# Substitutions in a nanobody directed at a PilZ domain protein

The starting design is a 116-residue nanobody (VHH), modelled against the strands and an adjoining loop of a PilZ domain-containing protein from unclassified Acidobacteriota. All structures and binding effects described here are computed, and would need confirming by experiment.

Target sequence: MDDERRSDRRVGVNLSTRWRGVTGSHEGRIEDLSVNGCFVNTKGAADVGEIISLLIKRPSGQWLPLRGKVVSTQQLVGFSLSFSILDEKEQQSLRELVEIHA

Starting binder: EVQLVESGGGLVQAGGSLRLSCAASGSISSIFVMGWYRQAPGKQRVVVASIFSDGDTVYSNSVKGRFTISRDNAKNTVYLQMNSLKPEDTAVYYCWLMTETSPDYWGQGTQVTVSS

Numbering runs sequentially along each chain, without an antibody scheme. The binder's framework meets target residues 20–24 through Tyr37, Gln44, Val46 and Val47. Of its three binding loops, CDR1 rests on target Pro65 and Leu66, CDR2 gathers around target Arg67 and Ile51, and CDR3 reaches target Arg18, Arg20, Ser25, Ser53 and Leu55. Each step alters the parent, meaning the best design so far.

## Step 1: F32W/E100I/D104W

Binder Phe32 rests on target Pro65 and Leu66, Glu100 grazes target Leu55 and Trp63, and Asp104 forms a salt bridge with target Arg18 and a hydrogen bond to Ser25. With F32W/E100I/D104W, the binder ends up with far worse predicted binding. No reliable pose emerges, and the three substitutions cannot be judged separately here. The parent stays.

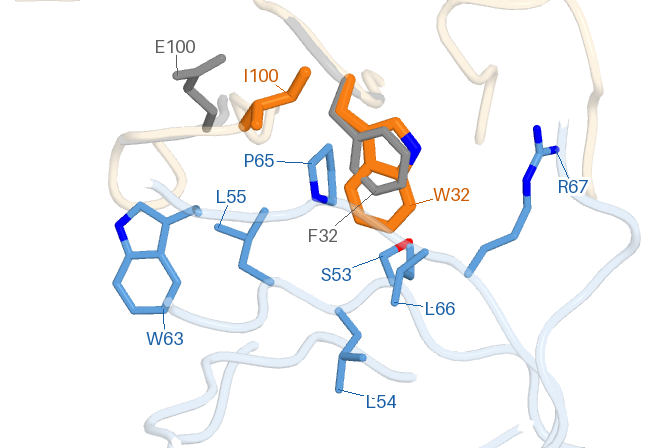
F32W and E100I on the parent's pose near target Leu55, Trp63 and Pro65, with old side chains gray, new ones orange and target residues blue. Only one of the repeated predictions is pictured each time, with dashes for its possible hydrogen bonds; some don't hold up in repeat predictions, and the text doesn't count them.

## Step 2: D54G

D54G removes the binder's Asp54 side chain, which forms a salt bridge with target Arg67. The computed verdict is a severely impaired binder, with no dependable placement. Losing the charge pair is a likely cause, and glycine may also loosen CDR2. Asp54 is kept.

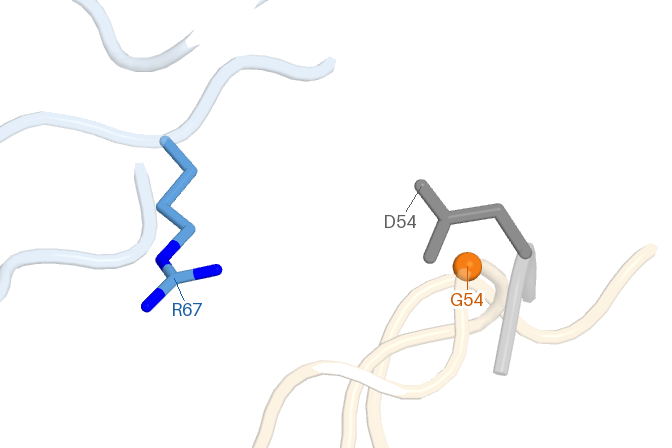
D54G beside target Arg67.

## Step 3: F52W

Binder Phe52 lies against target Arg67. Bearing F52W, the binder is predicted to bind with about the same strength. Tryptophan keeps that contact and also reaches target Ile51, but the extra surface apparently adds little. The parent is unchanged.

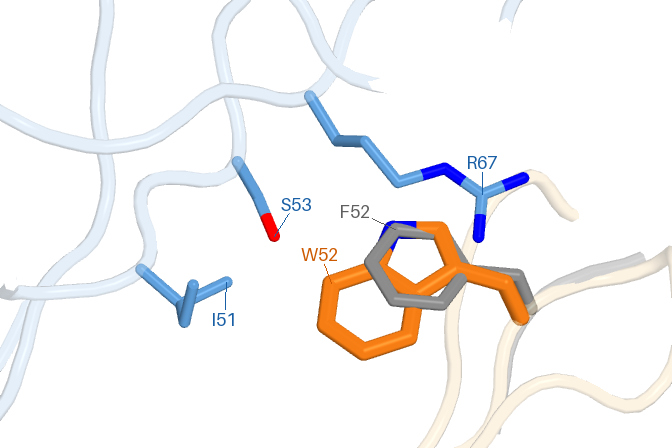
F52W with target Ile51, Ser53 and Arg67.

## Step 4: P103Y

Binder Pro103 sits against target Arg18, and its backbone hydrogen-bonds to target Arg20. Should P103Y be made, recognition of the target is expected to deteriorate. The pose becomes uncertain, perhaps because a bulky, rigid ring fits poorly here. The substitution is dropped.

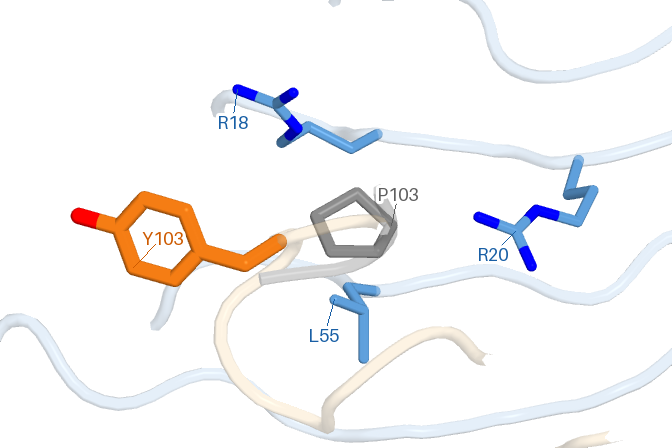
P103Y overlaid on the parent's pose near target Arg18, Arg20 and Leu55.

## Step 5: D54Y/M98V/D104W

Binder Asp54 pairs with target Arg67, Met98 contacts target Ser53 and Leu55, and Asp104 engages target Arg18 and Ser25. With D54Y/M98V/D104W, predicted binding suffers greatly, and the complex cannot be modelled reliably. Removing acids that face arginines is a plausible cause, although the shorter valine may contribute. The parent stands.

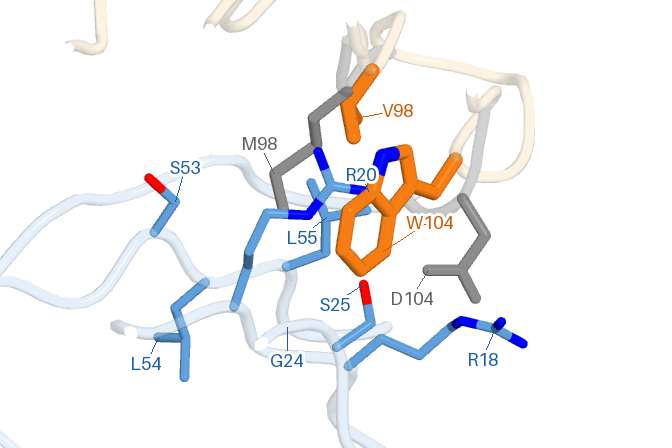
D104W and M98V on the parent's pose near target Arg18, Ser25, Ser53 and Leu55.

## Step 6: T99E

Binder Thr99 only brushes target Leu55. As for T99E, the binder ends up binding worse in the prediction, without a well-defined pose. So faint an original contact does not explain the loss. Thr99 remains.

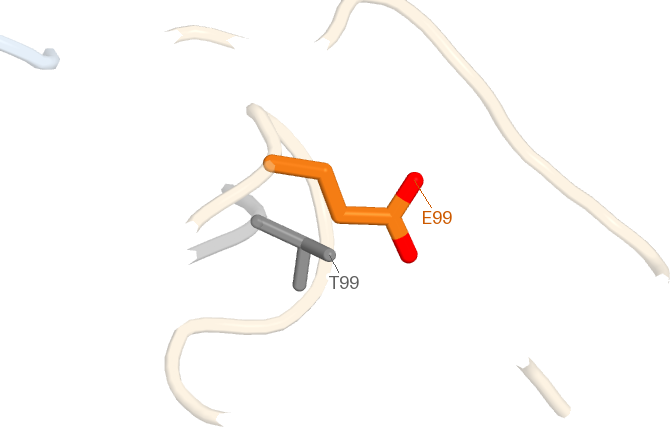
T99E, with no target residue close enough to be drawn.

## Step 7: D54P

D54P puts proline in place of binder Asp54, a partner of target Arg67. The predicted verdict is an impaired binder, and its placement is unclear. The loss is smaller than with glycine. Since flexible and rigid replacements both fare poorly, the missing carboxylate is the likeliest shared cause. Asp54 stays.

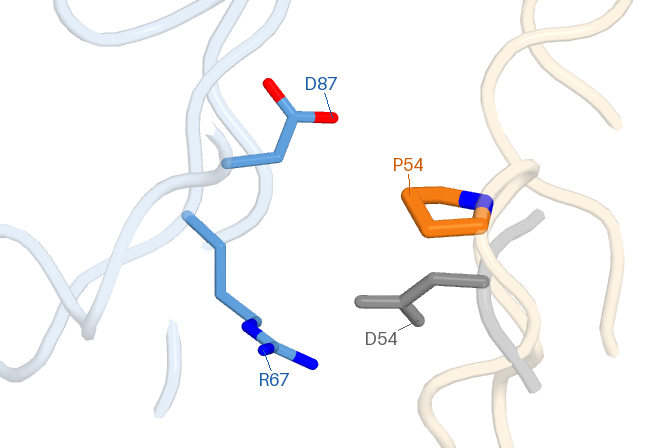
D54P with target Arg67 and Asp87.

## Step 8: E100S

Binder Glu100 lightly touches target Leu55 and Trp63. Bearing E100S, the binder has essentially unchanged computed affinity. Serine still skims Trp63, while binder Met98 gains contact with target Arg20. The glutamate seems to matter little in this parent, which is retained.

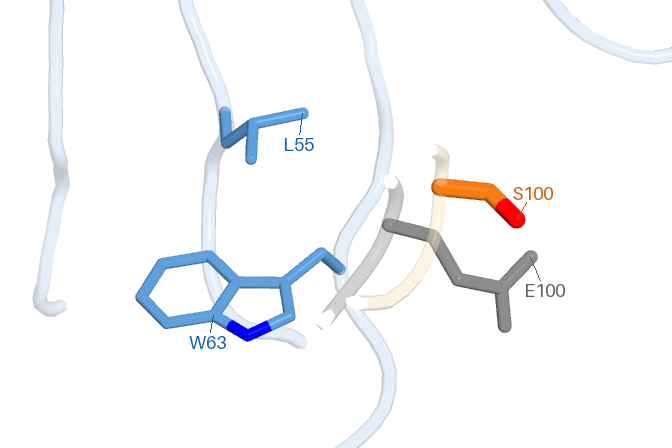
E100S near target Leu55 and Trp63.

## Step 9: D104W

Binder Asp104 pairs with target Arg18 and hydrogen-bonds to target Ser25. Should D104W be made alone, recognition is predicted to deteriorate sharply. No trustworthy pose remains, probably because a large, neutral indole cannot replace a small acid at this polar site. This substitution could by itself account for steps 1 and 5, though that does not clear its companions. It is discarded.

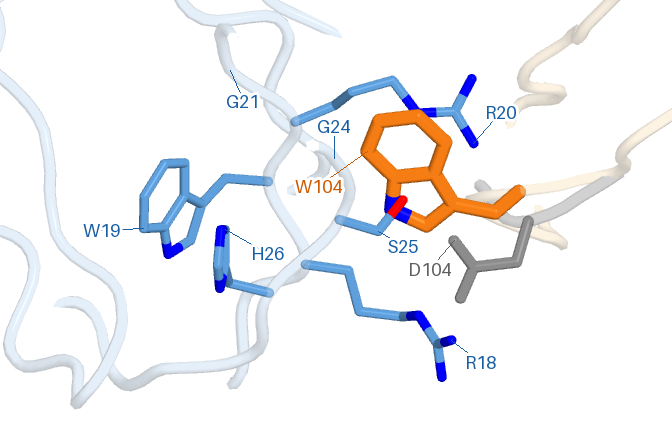
D104W laid onto the parent's pose among target Arg18, Arg20 and Ser25.

## Step 10: M98L/E100L/D104L

Leucine replaces binder Met98 (against target Ser53 and Leu55), Glu100 (grazing target Leu55 and Trp63) and Asp104 (bonded to target Arg18 and Ser25). With M98L/E100L/D104L, modelled binding suffers heavily, and the binder finds no clear position. Loss of the Asp104 carboxylate is again a suspect, but is not isolated here. The parent is kept.

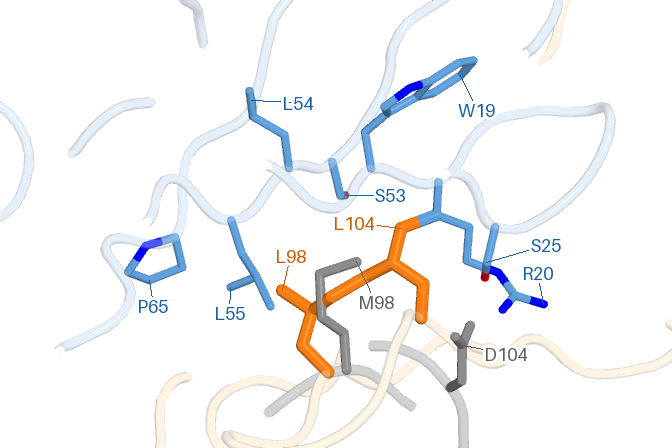
D104L and M98L with target Arg20, Ser25, Ser53 and Leu55.

## Step 11: Y105K

Binder Tyr105 makes marginal contact with target Arg20. As for Y105K, the binder ends up with better predicted binding. Lysine has no lasting contact with the target, so its contacts do not explain the gain. This variant becomes the parent.

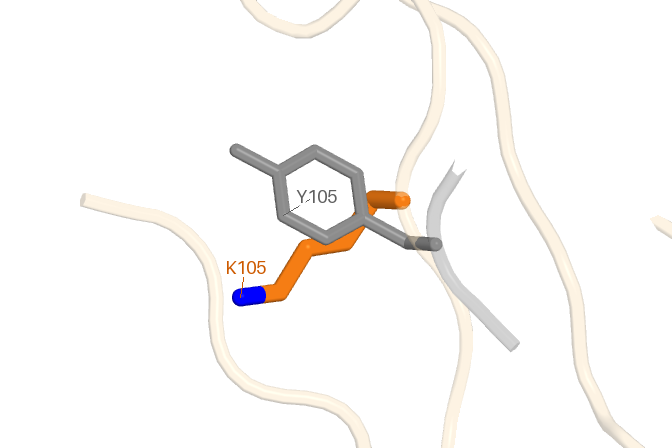
Y105K, with no target residue near enough to show.

## Step 12: F52Y/T101D/S102G

Binder Phe52 leans on target Arg67, while binder Thr101 and Ser102 have no stable partners across the interface. For F52Y/T101D/S102G, the computed verdict is an improved binder.

Tyr52 keeps the Arg67 contact and adds a hydrogen bond to target Ser53, Asp101 brushes target Trp63, and the Gly102 backbone hydrogen-bonds to target Arg18. Target Arg20 gains a hydrogen bond from binder Ser50, but loses the salt bridge with binder Asp104 and the contact with binder Trp106 that it has in the parent. Binder Met98 leaves target Ser53.

The new hydrogen bonds may outweigh these losses, with glycine perhaps letting CDR3 turn toward Arg18, but no single substitution can be credited. All three are carried forward.

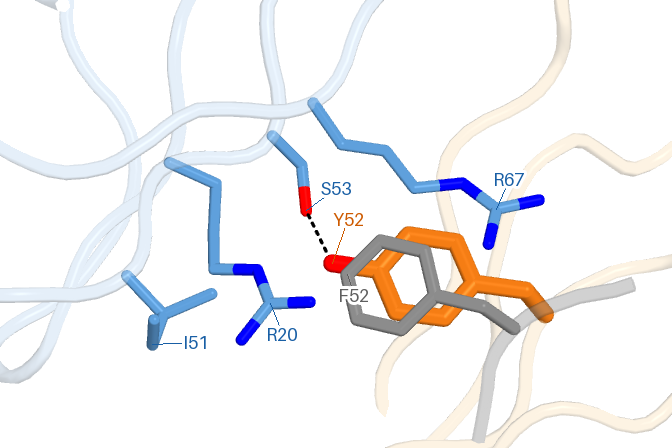
F52Y among target Arg20, Ile51, Ser53 and Arg67.

## Step 13: F32Y

Binder Phe32 now nestles among target Ser53, Leu55, Pro65, Leu66 and Arg67. Bearing F32Y, the binder is predicted to bind less strongly. Tyrosine hydrogen-bonds to the Leu66 backbone but stays packed only against Pro65. Accommodating the hydroxyl seems to cost more in packing than the bond repays. Phe32 stays.

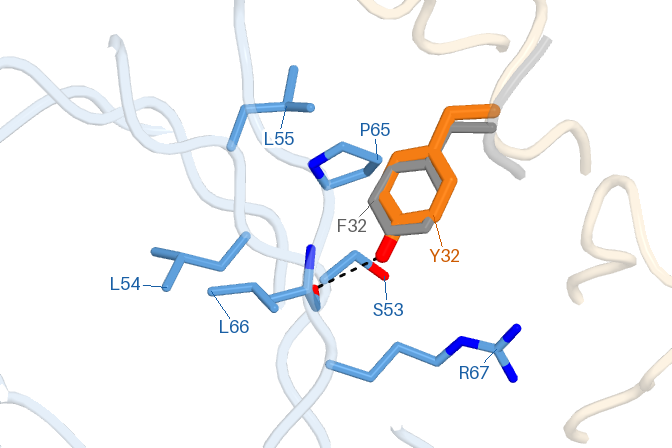
F32Y with target Ser53, Leu55, Pro65, Leu66 and Arg67.

## Step 14: D54E/D56T/D104E

Binder Asp54 and Asp56 form salt bridges with target Arg67, and binder Asp104 hydrogen-bonds to target Ser25. Should D54E/D56T/D104E be made, recognition is expected to deteriorate severely. The pose is unresolved. The glutamates preserve charge but may be too long, while threonine removes a charge, and either effect could be responsible. None is adopted.

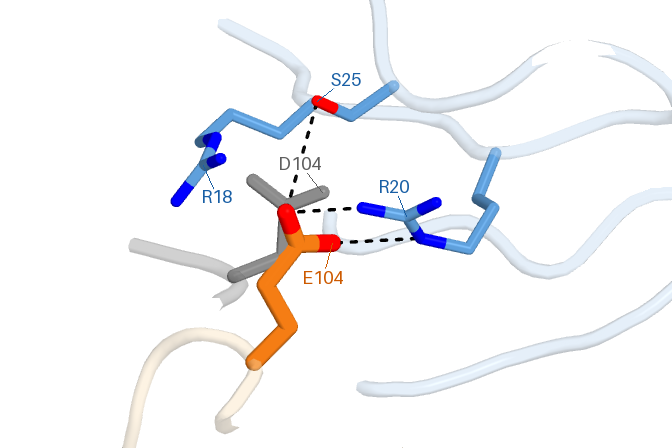
D104E near target Arg18, Arg20 and Ser25.

## Step 15: F32Y/Y52F/M98L

Binder Phe32 covers the patch around target Pro65, Tyr52 engages target Ser53 and Arg67, and Met98 rests on target Leu55. With F32Y/Y52F/M98L, predicted binding suffers greatly, leaving no credible pose. The drop exceeds that of F32Y alone, suggesting a further cost from losing the Tyr52 hydroxyl, branching residue 98, or both. The parent remains.

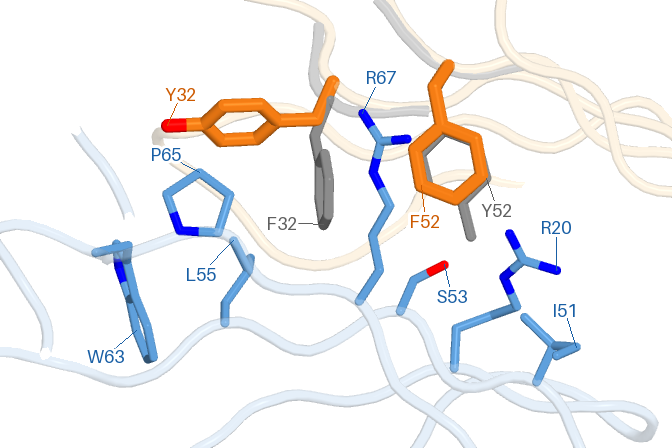
F32Y and Y52F on the parent's pose near target Ser53, Leu55, Pro65 and Arg67.

## Step 16: P103M

In this parent, binder Pro103 only skims target Arg18. As for P103M, the binder ends up with better computed binding. Methionine makes no persistent target contact, but binder Asp101 gains a backbone hydrogen bond to target Trp63. Replacing proline may let the loop settle differently. That cannot be a general rule, given step 4, where both the replacement and the surrounding loop differ. Met103 joins the parent.

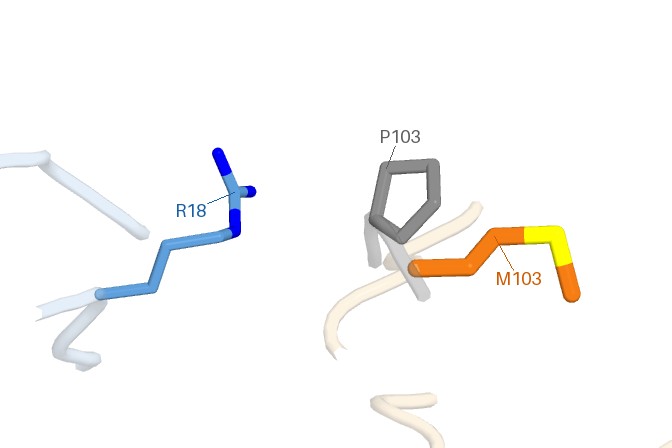
P103M beside target Arg18.

## Step 17: K105Y

K105Y restores tyrosine in place of binder Lys105, which has no regular target partner. The predicted verdict is a roughly equivalent binder. Tyrosine finds no partner either, so the advantage of lysine in step 11 appears to depend on the surrounding sequence. Lys105 is retained.

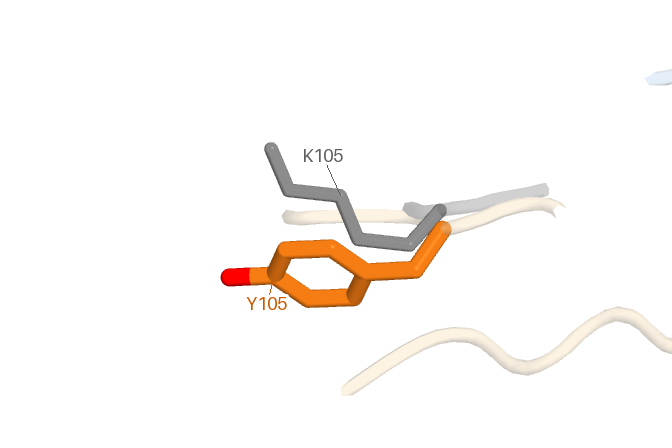
K105Y, with no target residue within drawing range.

## Step 18: D101P

Binder Asp101 hydrogen-bonds through its backbone to target Trp63. Bearing D101P, the binder is predicted to bind far less strongly, and cannot be placed with confidence. Proline lacks an amide hydrogen and restricts backbone angles, either of which could disrupt this part of the loop. Asp101 stays.

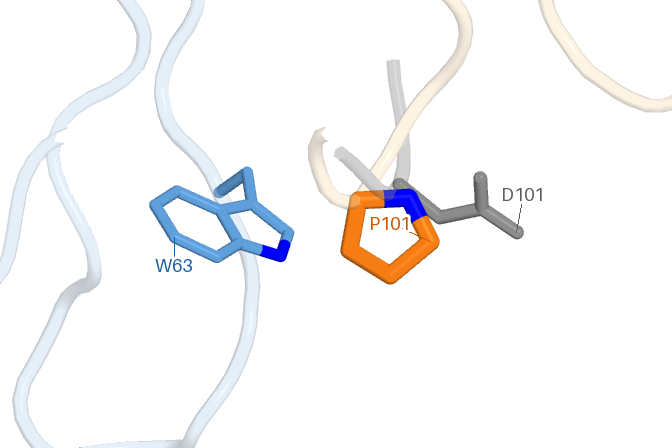
D101P overlaid on the parent's pose beside target Trp63.

## Step 19: D101N

D101N removes the charge from binder Asp101, whose backbone bonds to target Trp63. Should it be made, recognition is expected to continue much as before. Asparagine keeps the bond, suggesting that the backbone matters more here than the charge. The parent is unchanged.

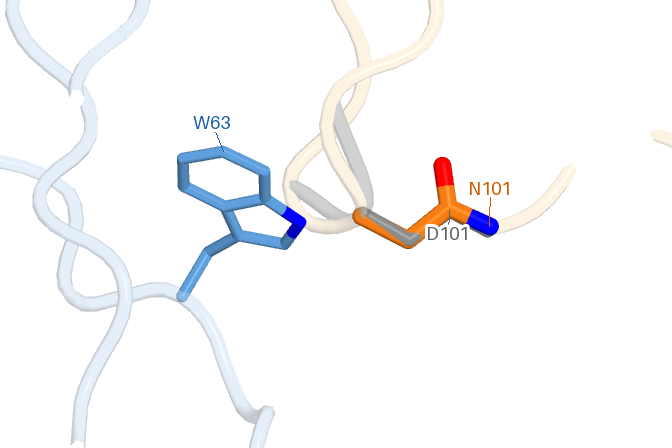
D101N beside target Trp63.

## The final design

The best design overall carries F52Y/T101D/S102G/P103M/Y105K. It is predicted to bind far better than the starting design, and its interface is modelled with confidence.

Final binder: EVQLVESGGGLVQAGGSLRLSCAASGSISSIFVMGWYRQAPGKQRVVVASIYSDGDTVYSNSVKGRFTISRDNAKNTVYLQMNSLKPEDTAVYYCWLMTEDGMDKWGQGTQVTVSS

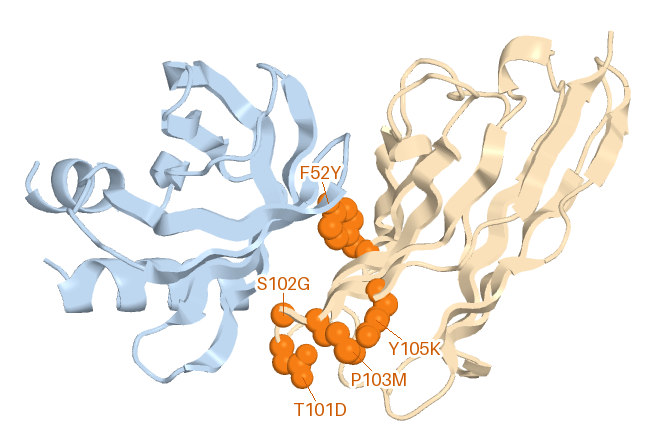
The whole final complex, with the target pale blue, the binder pale orange and side chains that differ from the start as orange spheres.

## What this target wants from a binder

The predictions favor short acids facing the target's arginines: binder Asp54 and Asp56 at target Arg67, and binder Asp104 at target Arg18 and Ser25. Single substitutions support this for Asp54 and Asp104, whereas Asp56 is never changed alone.

Nonpolar packing is favored around target Leu55 and Pro65, supplied by binder Phe32 and Met98. Binder position 52 accepts different aromatic rings against target Arg67, and tyrosine also bonds to target Ser53. The binder's Tyr37, Gln44, Val46, Val47, Val58 and Trp96 make the same contacts in the first and final designs, but are untested.

In CDR3, the predictions appear to favor a shape that offers the backbone of residues 101 and 102 to target Trp63 and Arg18. Aspartate or asparagine at 101, glycine at 102 and methionine at 103 are compatible with it.

They argue against removing the binder's acids at 54 or 104, adding a hydroxyl to Phe32, or placing proline at 101. In the starting loop, they also disfavor glutamate at 99 and tyrosine at 103.